Substitutions in a nanobody against a rotifer fibronectin type 3 and ankyrin repeat protein

The target is Fibronectin type 3 and ankyrin repeat domains 1 from Brachionus plicatilis, possibly only part of the full protein.

Target sequence: MIRPDPPVVGKVTHVTIDLDWSHVKKDSPYARLKFIVQELSNNNKREWGIIYSGFSTNKTIEGLDPSTEYTFRLCVIGINNERSEYSPSVTVRTTKEPLNGEAFHKAIMLDRRSELEQMLQSSIGHRLLQIPDKFGNLPLMIAIIRNNFE

Starting nanobody, numbered sequentially along the chain: QVQLVESGGSLVQPGGSLRLSCAASGRTDSIHAMGWFRQAPGKEREFVAAISLDIDYTNYADSAKGRFTLSRDNTKNTVYLQMNSLKPDDTAVYYCAASKRHVVSINDERYDYWGQGTQVTVSS

Folding the sequences together gives this model.
């Protein structure tokens, strides 16, 4: 079996990554290919988990962490159980967690200046300044209470 | 939140059989893989077997192949580990684990929920 090209990365969110490998089926004369898709462990860079085994040519990978790199590879199993070598890997990073008022208030409480700057530069940054916490305190009120004069 | 409760651990003679059960409760629609790990006294926790709840795929440790069978019921809330031809070195606490992600892996860090364990003892 010829080593396949890696999965193609599609839509990426903060918790999902779409993968597509239909190109492997288009390049094959065989109608019945089984695919194994693996994901590299973030803690043990030598351990690969199986995230898909079957006949489909795409998969949405769910339950991921925001702002996190994930690395994938695939192989094909053809007629007579012949297995290809694994594809080269592809690495993709999930997007940042969407901004919300609770995260903004926590960033003020914990004095996370870089994170605050990012939130304020977003398209919803001006609205974050107007979201009270569960006690009715606006972000400026929380900064004063915490004695942050920066 | 998912809770896992193991049962079926017991004292058994070498060559005997046991069937372990793991019942999941709570947000069980949020789990996509389940498996078994074990830890003998003085040893690190090791993989035994894991099954996907979404597709037909099961993986076994080499020490379990041919002797242990992992299965699930039709509701997908309970998995069973049938252990045959038990040996003294199968003596361990057996832990059920479940993952929010569809990943069948030998790596215990990929599992999000854990039971408290059930003791299996194989001695003459």
């Amino acid at each position: 079996m010829i080593r396949p090209d890696p999965p193609v990365v599609g839509k990426v969110t903060h918790v999902t990554i779409d993968l597509d490998w239909s190109h492997v089926k288009k390049d094959s004369p065989y109608a019945r290919l089984k695919f194994i898709v693996q994901e590299l462990s973030n803690n043990n860079k030598r351990e690969w988990g199986i995230i898909y085994s079957g006949f489909s040519t795409n998969k949405t990978i769910e339950g991921l962490d925001p702002s996190t790199e994930y690395t994938f590879r695939l192989c094909v199993i053809g007629i007579n159980n012949e297995r290809s070598e694994y594809s080269p890997s592809v690495t993709v990073r999930t997007t940042k967690e969407p901004l919300n008022g609770e995260a903004f208030h926590k960033a003020i409480m914990l004095d996370r200046r870089s994170e605050l700057e990012q939130m304020l530069q977003s398209s919803i940054g001006h609205r974050l300044l107007q979201i009270p916490d569960k006690f009715g305190n606006l972000p400026l009120m929380i900064a004063i209470i915490r004695n942050n004069f920066e | 939140q998912v809770q896992l409760v193991e049962s079926g651990g017991s004292l058994v003679q070498p060559g005997g059989s046991l069937r372990l059960s793991c019942a999941a409760s709570g947000r069980t629609d949020s789990i996509h893989a389940m498996g078994w790990f074990r830890q003998a006294p003085g040893k690190e926790r090791e993989f035994v077997a894991a099954i996907s709840l979404d597709i037909d795929y099961t993986n076994y440790a080499d020490s379990a192949k041919g002797r242990f069978t992992l299965s699930r019921d039709n509701t997908k809330n309970t998995v069973y580990l049938q252990m045959n031809s038990l040996k003294p070195d199968d003596t361990a606490v057996y832990y059920c684990a479940a993952s929010k992600r569809h990943v069948v892996s030998i790596n215990d860090e990929r599992y999000d929920y854990w039971g408290q364990g059930t003791q299996v003892t194989v001695s003459s």

All structures and binding outcomes described here come from computation, and none has been measured.

Trial 1. What happens when binder isoleucine 106 goes to glutamate and arginine 110 to proline, both in CDR3?

Prediction: affinity is lower than for the starting design, which remains the template, meaning the best design so far. Ile106 only grazes target Glu47, but Arg110 forms salt bridges with target Glu39 and Glu47, hydrogen bonds to the Glu39 backbone and rests against Ser41. The variant cannot be placed reliably. Losing a positive charge and adding a negative one near these glutamates could each be costly.

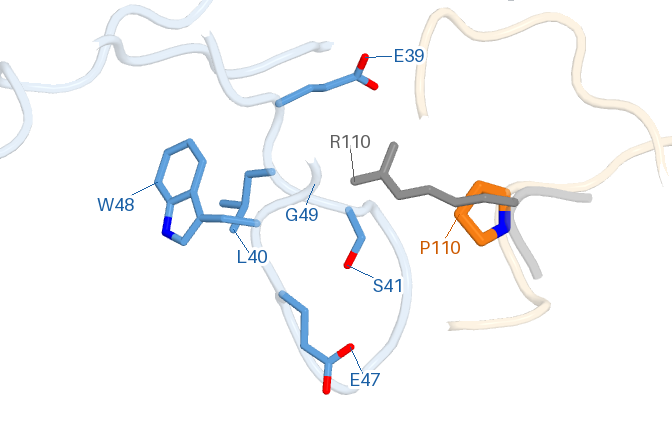
Arginine 110 to proline near target Glu39, Ser41 and Glu47, with the old side chain gray, the new one orange and target residues blue. These views use one predicted model apiece and draw its polar contacts as dashes; the text follows the consensus of the predictions, so the two can differ.

Trial 2. How does the binder fare with serine 105 to phenylalanine and asparagine 107 to leucine in CDR3?

Prediction: the pair is damaging, and the template stays. Ser105 hydrogen bonds to target Glu47, while Asn107 hydrogen bonds to Ser41 and lies against Glu47. No dependable complex emerges for the variant. Hydrophobic side chains probably suit this polar target loop poorly, though the two effects cannot be separated.

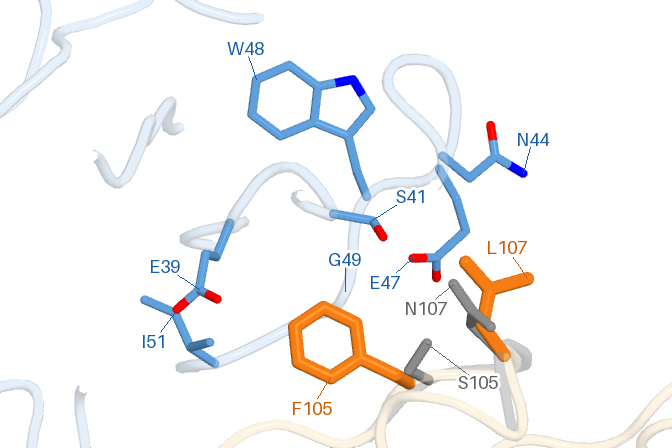
Serine 105 to phenylalanine and asparagine 107 to leucine, laid onto the template's pose near target Ser41 and Glu47.

Trial 3. What follows from histidine 102 to asparagine in CDR3?

Prediction: affinity is much higher, and this variant becomes the template. Both side chains only brush target Ile50, Ile51 and Lys59, and binder Asn107 loses its hydrogen bond to Ser41, so these contacts do not explain the gain. A smaller residue may let CDR3 settle more favorably.

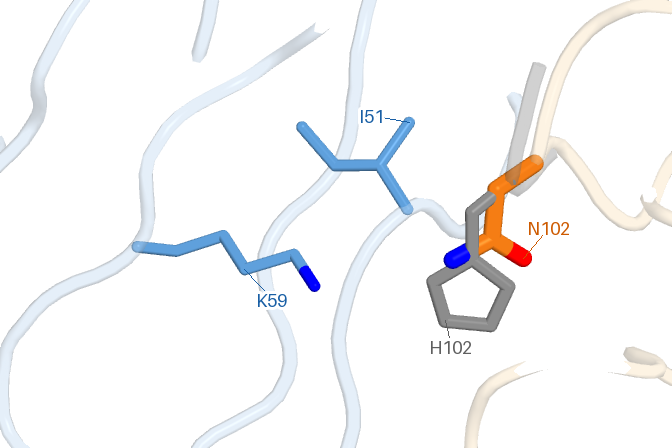
Histidine 102 to asparagine beside target Ile51 and Lys59.

Trial 4. What is the effect of arginine 101 to serine together with asparagine 107 to proline?

Prediction: affinity is far lower, so neither is kept. In the template, binder Arg101 makes a salt bridge with target Glu39, hydrogen bonds to the Glu62 backbone and touches Gly63 and Leu64. Binder Asn107 now hydrogen bonds to Asn43 and Glu47 and lies against Lys45 and Glu47. The variant has no reliable placement. Serine lacks arginine's reach and charge, and proline cannot donate hydrogen bonds, so either could contribute.

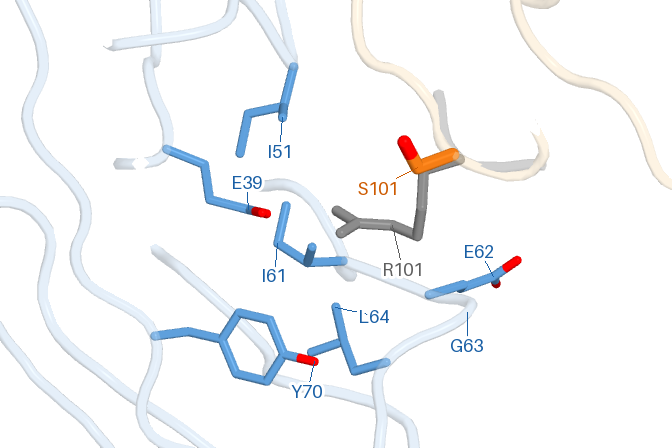
Arginine 101 to serine, laid onto the template's pose near target Glu39, Glu62, Gly63 and Leu64.

Trial 5. What does aspartate 29 to phenylalanine do in CDR1?

Prediction: the substitution is tolerated, with about the same affinity, and is not adopted. Neither residue makes a lasting contact with the target, which may be why so large a chemical change matters so little.

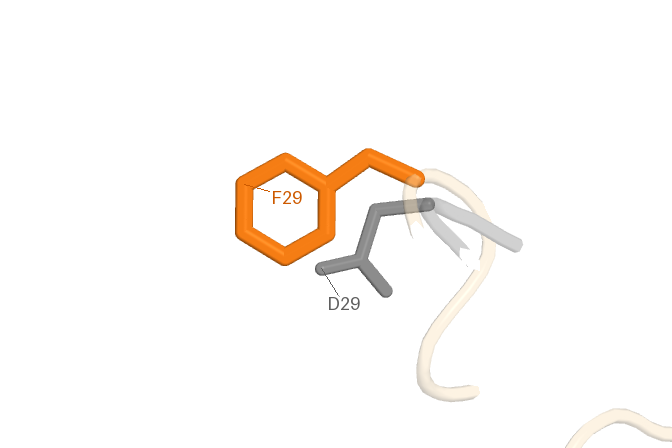
Aspartate 29 to phenylalanine, with no target residue close enough to draw.

Trial 6. How does the binder respond to arginine 110 to methionine?

Prediction: this is severely damaging, and Arg110 stays. In the template it forms salt bridges with target Glu39 and Glu47, hydrogen bonds to the backbone of both, and sits against Ser41 and Glu47. With methionine, the binder's position becomes uncertain. A long, flexible side chain is apparently insufficient without arginine's charged, hydrogen-bonding tip.

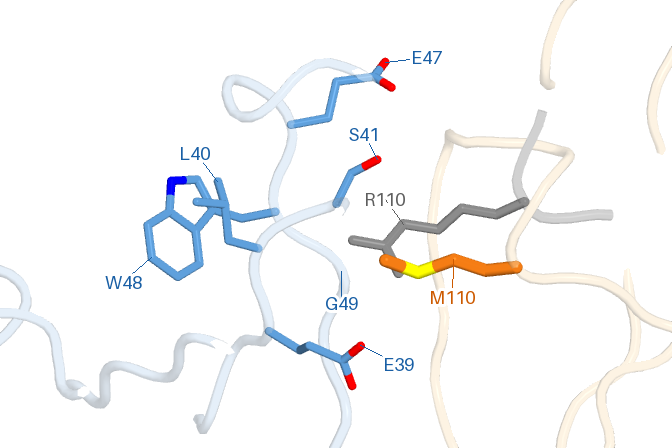
Arginine 110 to methionine near target Glu39, Ser41 and Glu47.

Trial 7. What comes of alanine 33 to valine in CDR1?

Prediction: the change is advantageous, and Val33 joins Asn102 in the template. Neither alanine nor valine touches the target consistently, so contacts offer no explanation. The larger, branched side chain might support the binder's own loops.

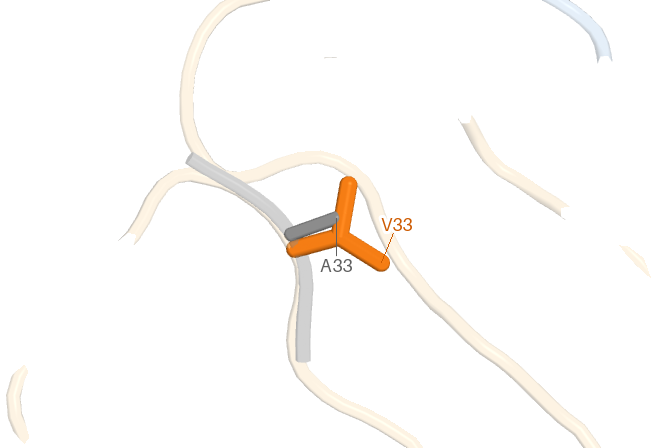
Alanine 33 to valine, with no target residue within drawing range.

Trial 8. How does tyrosine 57 to leucine in CDR2 compare with the template?

Prediction: affinity is lower, and tyrosine is retained. Binder Tyr57 lies across Ile50 and Ser53 on a target strand, whereas leucine keeps only the Ile50 contact. Binder Ile55 also loses touch with target Tyr52, and binder Asn107 loses its hydrogen bond to Asn43 and its contact with Lys45. The broad aromatic ring seems to cover this strand better.

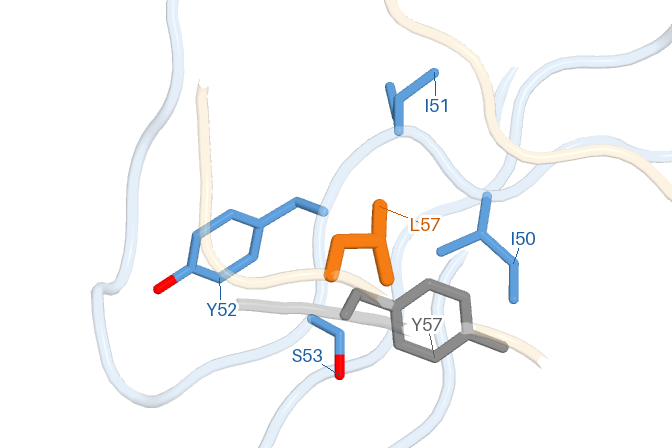
Tyrosine 57 to leucine beside target Ile50, Tyr52 and Ser53.

Trial 9. What happens with arginine 110 to asparagine?

Prediction: affinity falls sharply, leaving the template as it is. The salt bridges and backbone hydrogen bonds from binder Arg110 to target Glu39 and Glu47 give way to a complex too uncertain to describe. Asparagine can donate hydrogen bonds, but it is neutral and probably too short to span both glutamates.

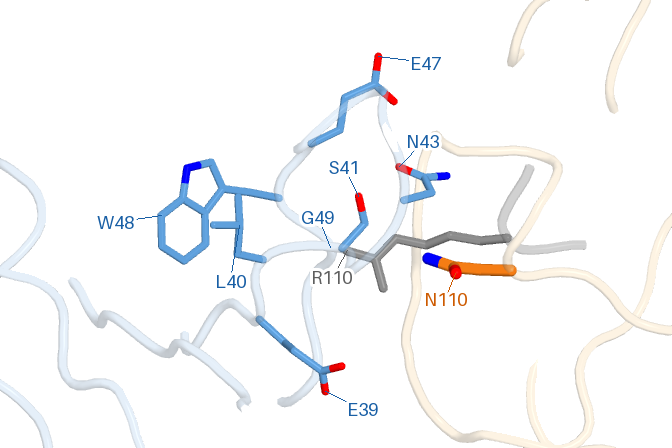
Asparagine in place of arginine 110, near target Glu39 and Glu47.

Trial 10. What is the result of tyrosine 57 to threonine?

Prediction: it is damaging and is set aside. Where tyrosine rests on target Ile50 and Ser53, threonine hardly reaches either, and binder Arg110 loses its hydrogen bond to the Glu47 backbone. Threonine keeps a hydroxyl group, so this result and the leucine result together suggest that the ring's surface is what counts.

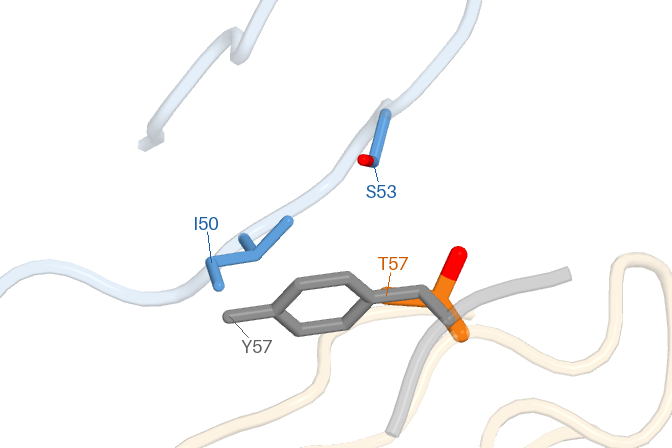
Tyrosine 57 to threonine next to target Ile50 and Ser53.

Trial 11. How do tyrosine 57 to proline and asparagine 107 to serine perform together?

Prediction: affinity is lower, and both are dropped. Binder Pro57 touches target Ser53 but no longer Ile50. Binder Ser107 still lies against Glu47, but lacks asparagine's hydrogen bonds to Asn43 and Glu47 and its contact with Lys45. Also gone are the salt bridge from binder Asp108 to target Lys45, and the hydrogen bonds from binder Glu109 to Asn43 and from binder Arg110 to the Glu47 backbone. CDR3 appears to loosen along the target loop, though neither substitution can be singled out.

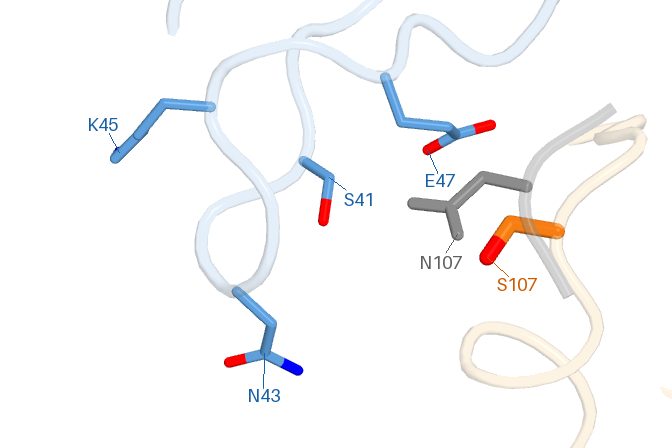
Asparagine 107 to serine near target Asn43, Lys45 and Glu47.

Trial 12. What does arginine 110 to lysine do?

Prediction: affinity is much lower, so the template keeps arginine. Lysine preserves the positive charge, yet no trustworthy arrangement replaces the network with target Glu39 and Glu47. Arginine's flat guanidinium group donates hydrogen bonds across a wider span than lysine's single amino group, which probably lets it engage both residues at once.

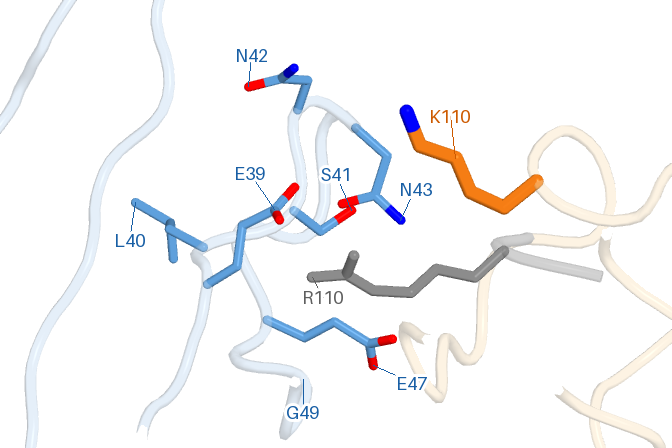
Arginine 110 to lysine near target Glu39, Ser41 and Glu47.

Trial 13. What follows from serine 105 to glycine combined with arginine 110 to threonine?

Prediction: the combination is highly damaging and is not carried forward. Glycine removes the hydroxyl that bonds to target Glu47, threonine cannot form salt bridges with Glu39 or Glu47, and the variant finds no convincing position. Since single replacements of Arg110 are already so costly in the predictions, this says little about Ser105 itself.

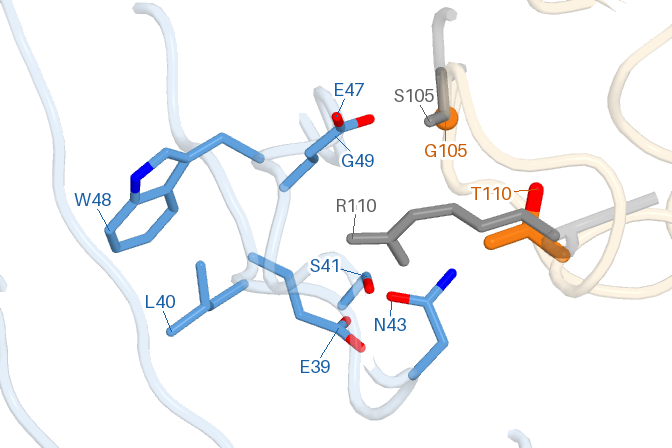
Serine 105 to glycine and arginine 110 to threonine near target Glu39 and Glu47.

Trial 14. How does the binder fare with arginine 110 to glutamate?

Prediction: affinity drops steeply, and the template is unchanged. No reliable complex is obtained. Reversing the charge removes the partner of target Glu39 and Glu47 and would be expected to repel them, although neutral replacements also bring large losses.

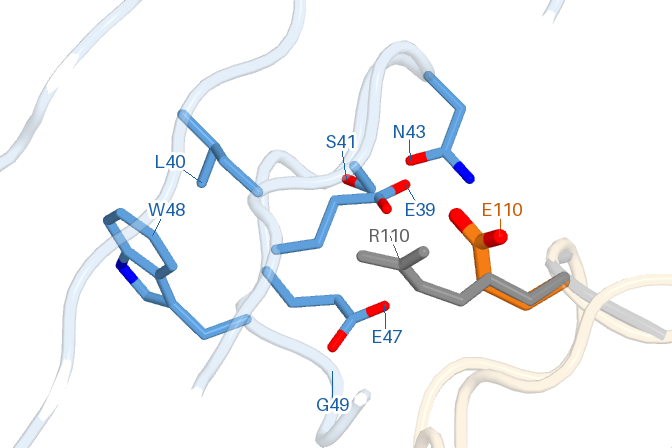
Arginine 110 to glutamate, laid onto the template's pose near target Glu39 and Glu47.

Trial 15. What is the effect of arginine 101 to leucine?

Prediction: this is strongly damaging, and Arg101 remains. The arginine pairs with target Glu39, hydrogen bonds to the Glu62 backbone and touches Gly63. Leucine can make neither polar interaction, and the variant's placement is uncertain. This single substitution shows that position 101 matters by itself, probably through its reach and charge.

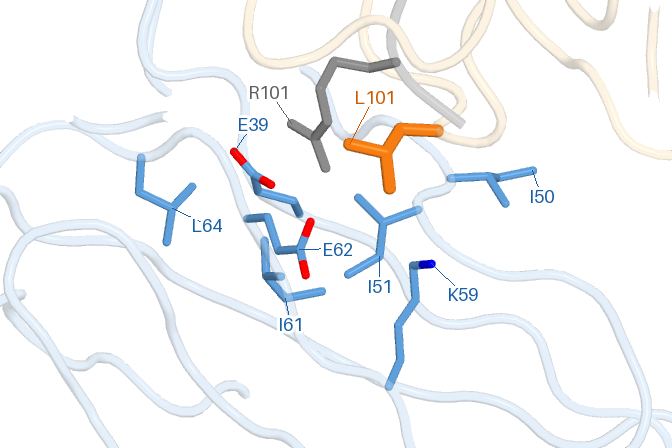
Arginine 101 to leucine near target Glu39, Ile51 and Glu62.

Trial 16. What comes of aspartate 29 to phenylalanine together with asparagine 102 to serine?

Prediction: affinity is higher, and both enter the template. Binder Phe29 settles against Ile145 in a target helix, a hydrophobic contact that aspartate did not make. Binder Ser102 skims Ile50 and Ile51, losing asparagine's faint contact with Lys59, and binder Lys100 gains a contact with target Phe135. The added surface may help, but neither substitution earns the credit alone: Phe29 made no difference on an earlier template, and Ser102 is untested by itself.

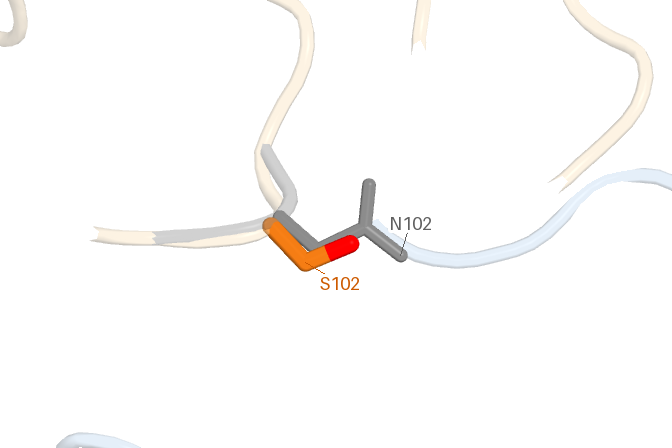
Asparagine 102 to serine, with the old binder laid onto the new pose and no target residue close enough to draw.

Trial 17. What happens with isoleucine 106 to lysine in CDR3?

Prediction: it is tolerated, with affinity essentially unchanged, and the template keeps isoleucine. Both side chains only graze target Glu47. A nearby positive charge seems to add little when it forms no salt bridge.

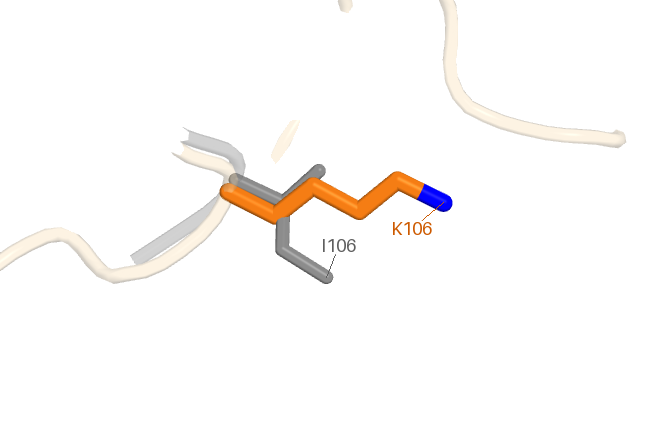
Isoleucine 106 to lysine, with no target residue near enough to be drawn.

The best design overall comes from trial 16. It differs from the start by aspartate 29 to phenylalanine, alanine 33 to valine and histidine 102 to serine. Its predicted affinity is much higher, and its interface is modelled with confidence.

Final sequence: QVQLVESGGSLVQPGGSLRLSCAASGRTFSIHVMGWFRQAPGKEREFVAAISLDIDYTNYADSAKGRFTLSRDNTKNTVYLQMNSLKPDDTAVYYCAASKRSVVSINDERYDYWGQGTQVTVSS

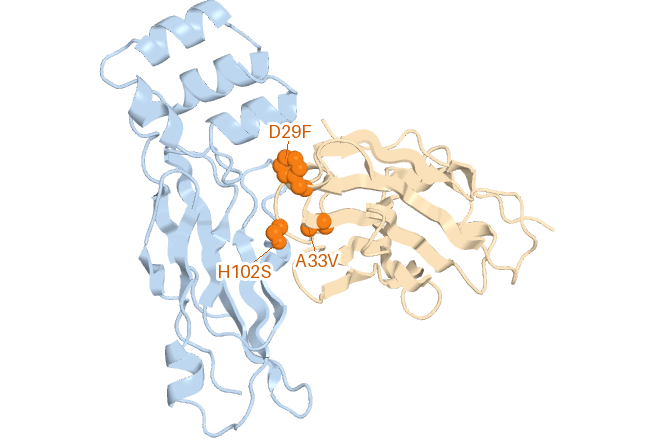
The whole final complex, with the target pale blue, the binder pale orange and the side chains that differ from the start as orange spheres.

Against this target, the predictions favor two arginines in CDR3 above all. Binder Arg110 links target Glu39 and Glu47, and binder Arg101 links Glu39 with the Glu62 backbone. Avoid replacing either; at 110, even lysine brings a large predicted loss.

Along the target loop from Ser41 to Glu47, the favored design is polar: binder Ser105 and Asn107 supply hydrogen bonds, and binder Asp108 pairs with Lys45. The evidence against replacing Ser105 or Asn107 comes only from paired substitutions, and Asp108 is untested.

On the target strand from Gly49 to Ser53, the predictions favor the aromatic Tyr57 of the binder over smaller side chains. Binder Ile55 meets Tyr52, Val103 meets Gly49 and Ile51, and Val104 makes a backbone hydrogen bond with Ile50, though none of these three is varied.

Away from the main contacts, the predictions favor valine at binder position 33 and a small polar residue over histidine at 102, while 106 accepts isoleucine or lysine. Binder Arg27 and Phe29 against target Ile145, and binder Lys100 against target Phe135, extend the modelled interface, but their individual worth is unresolved.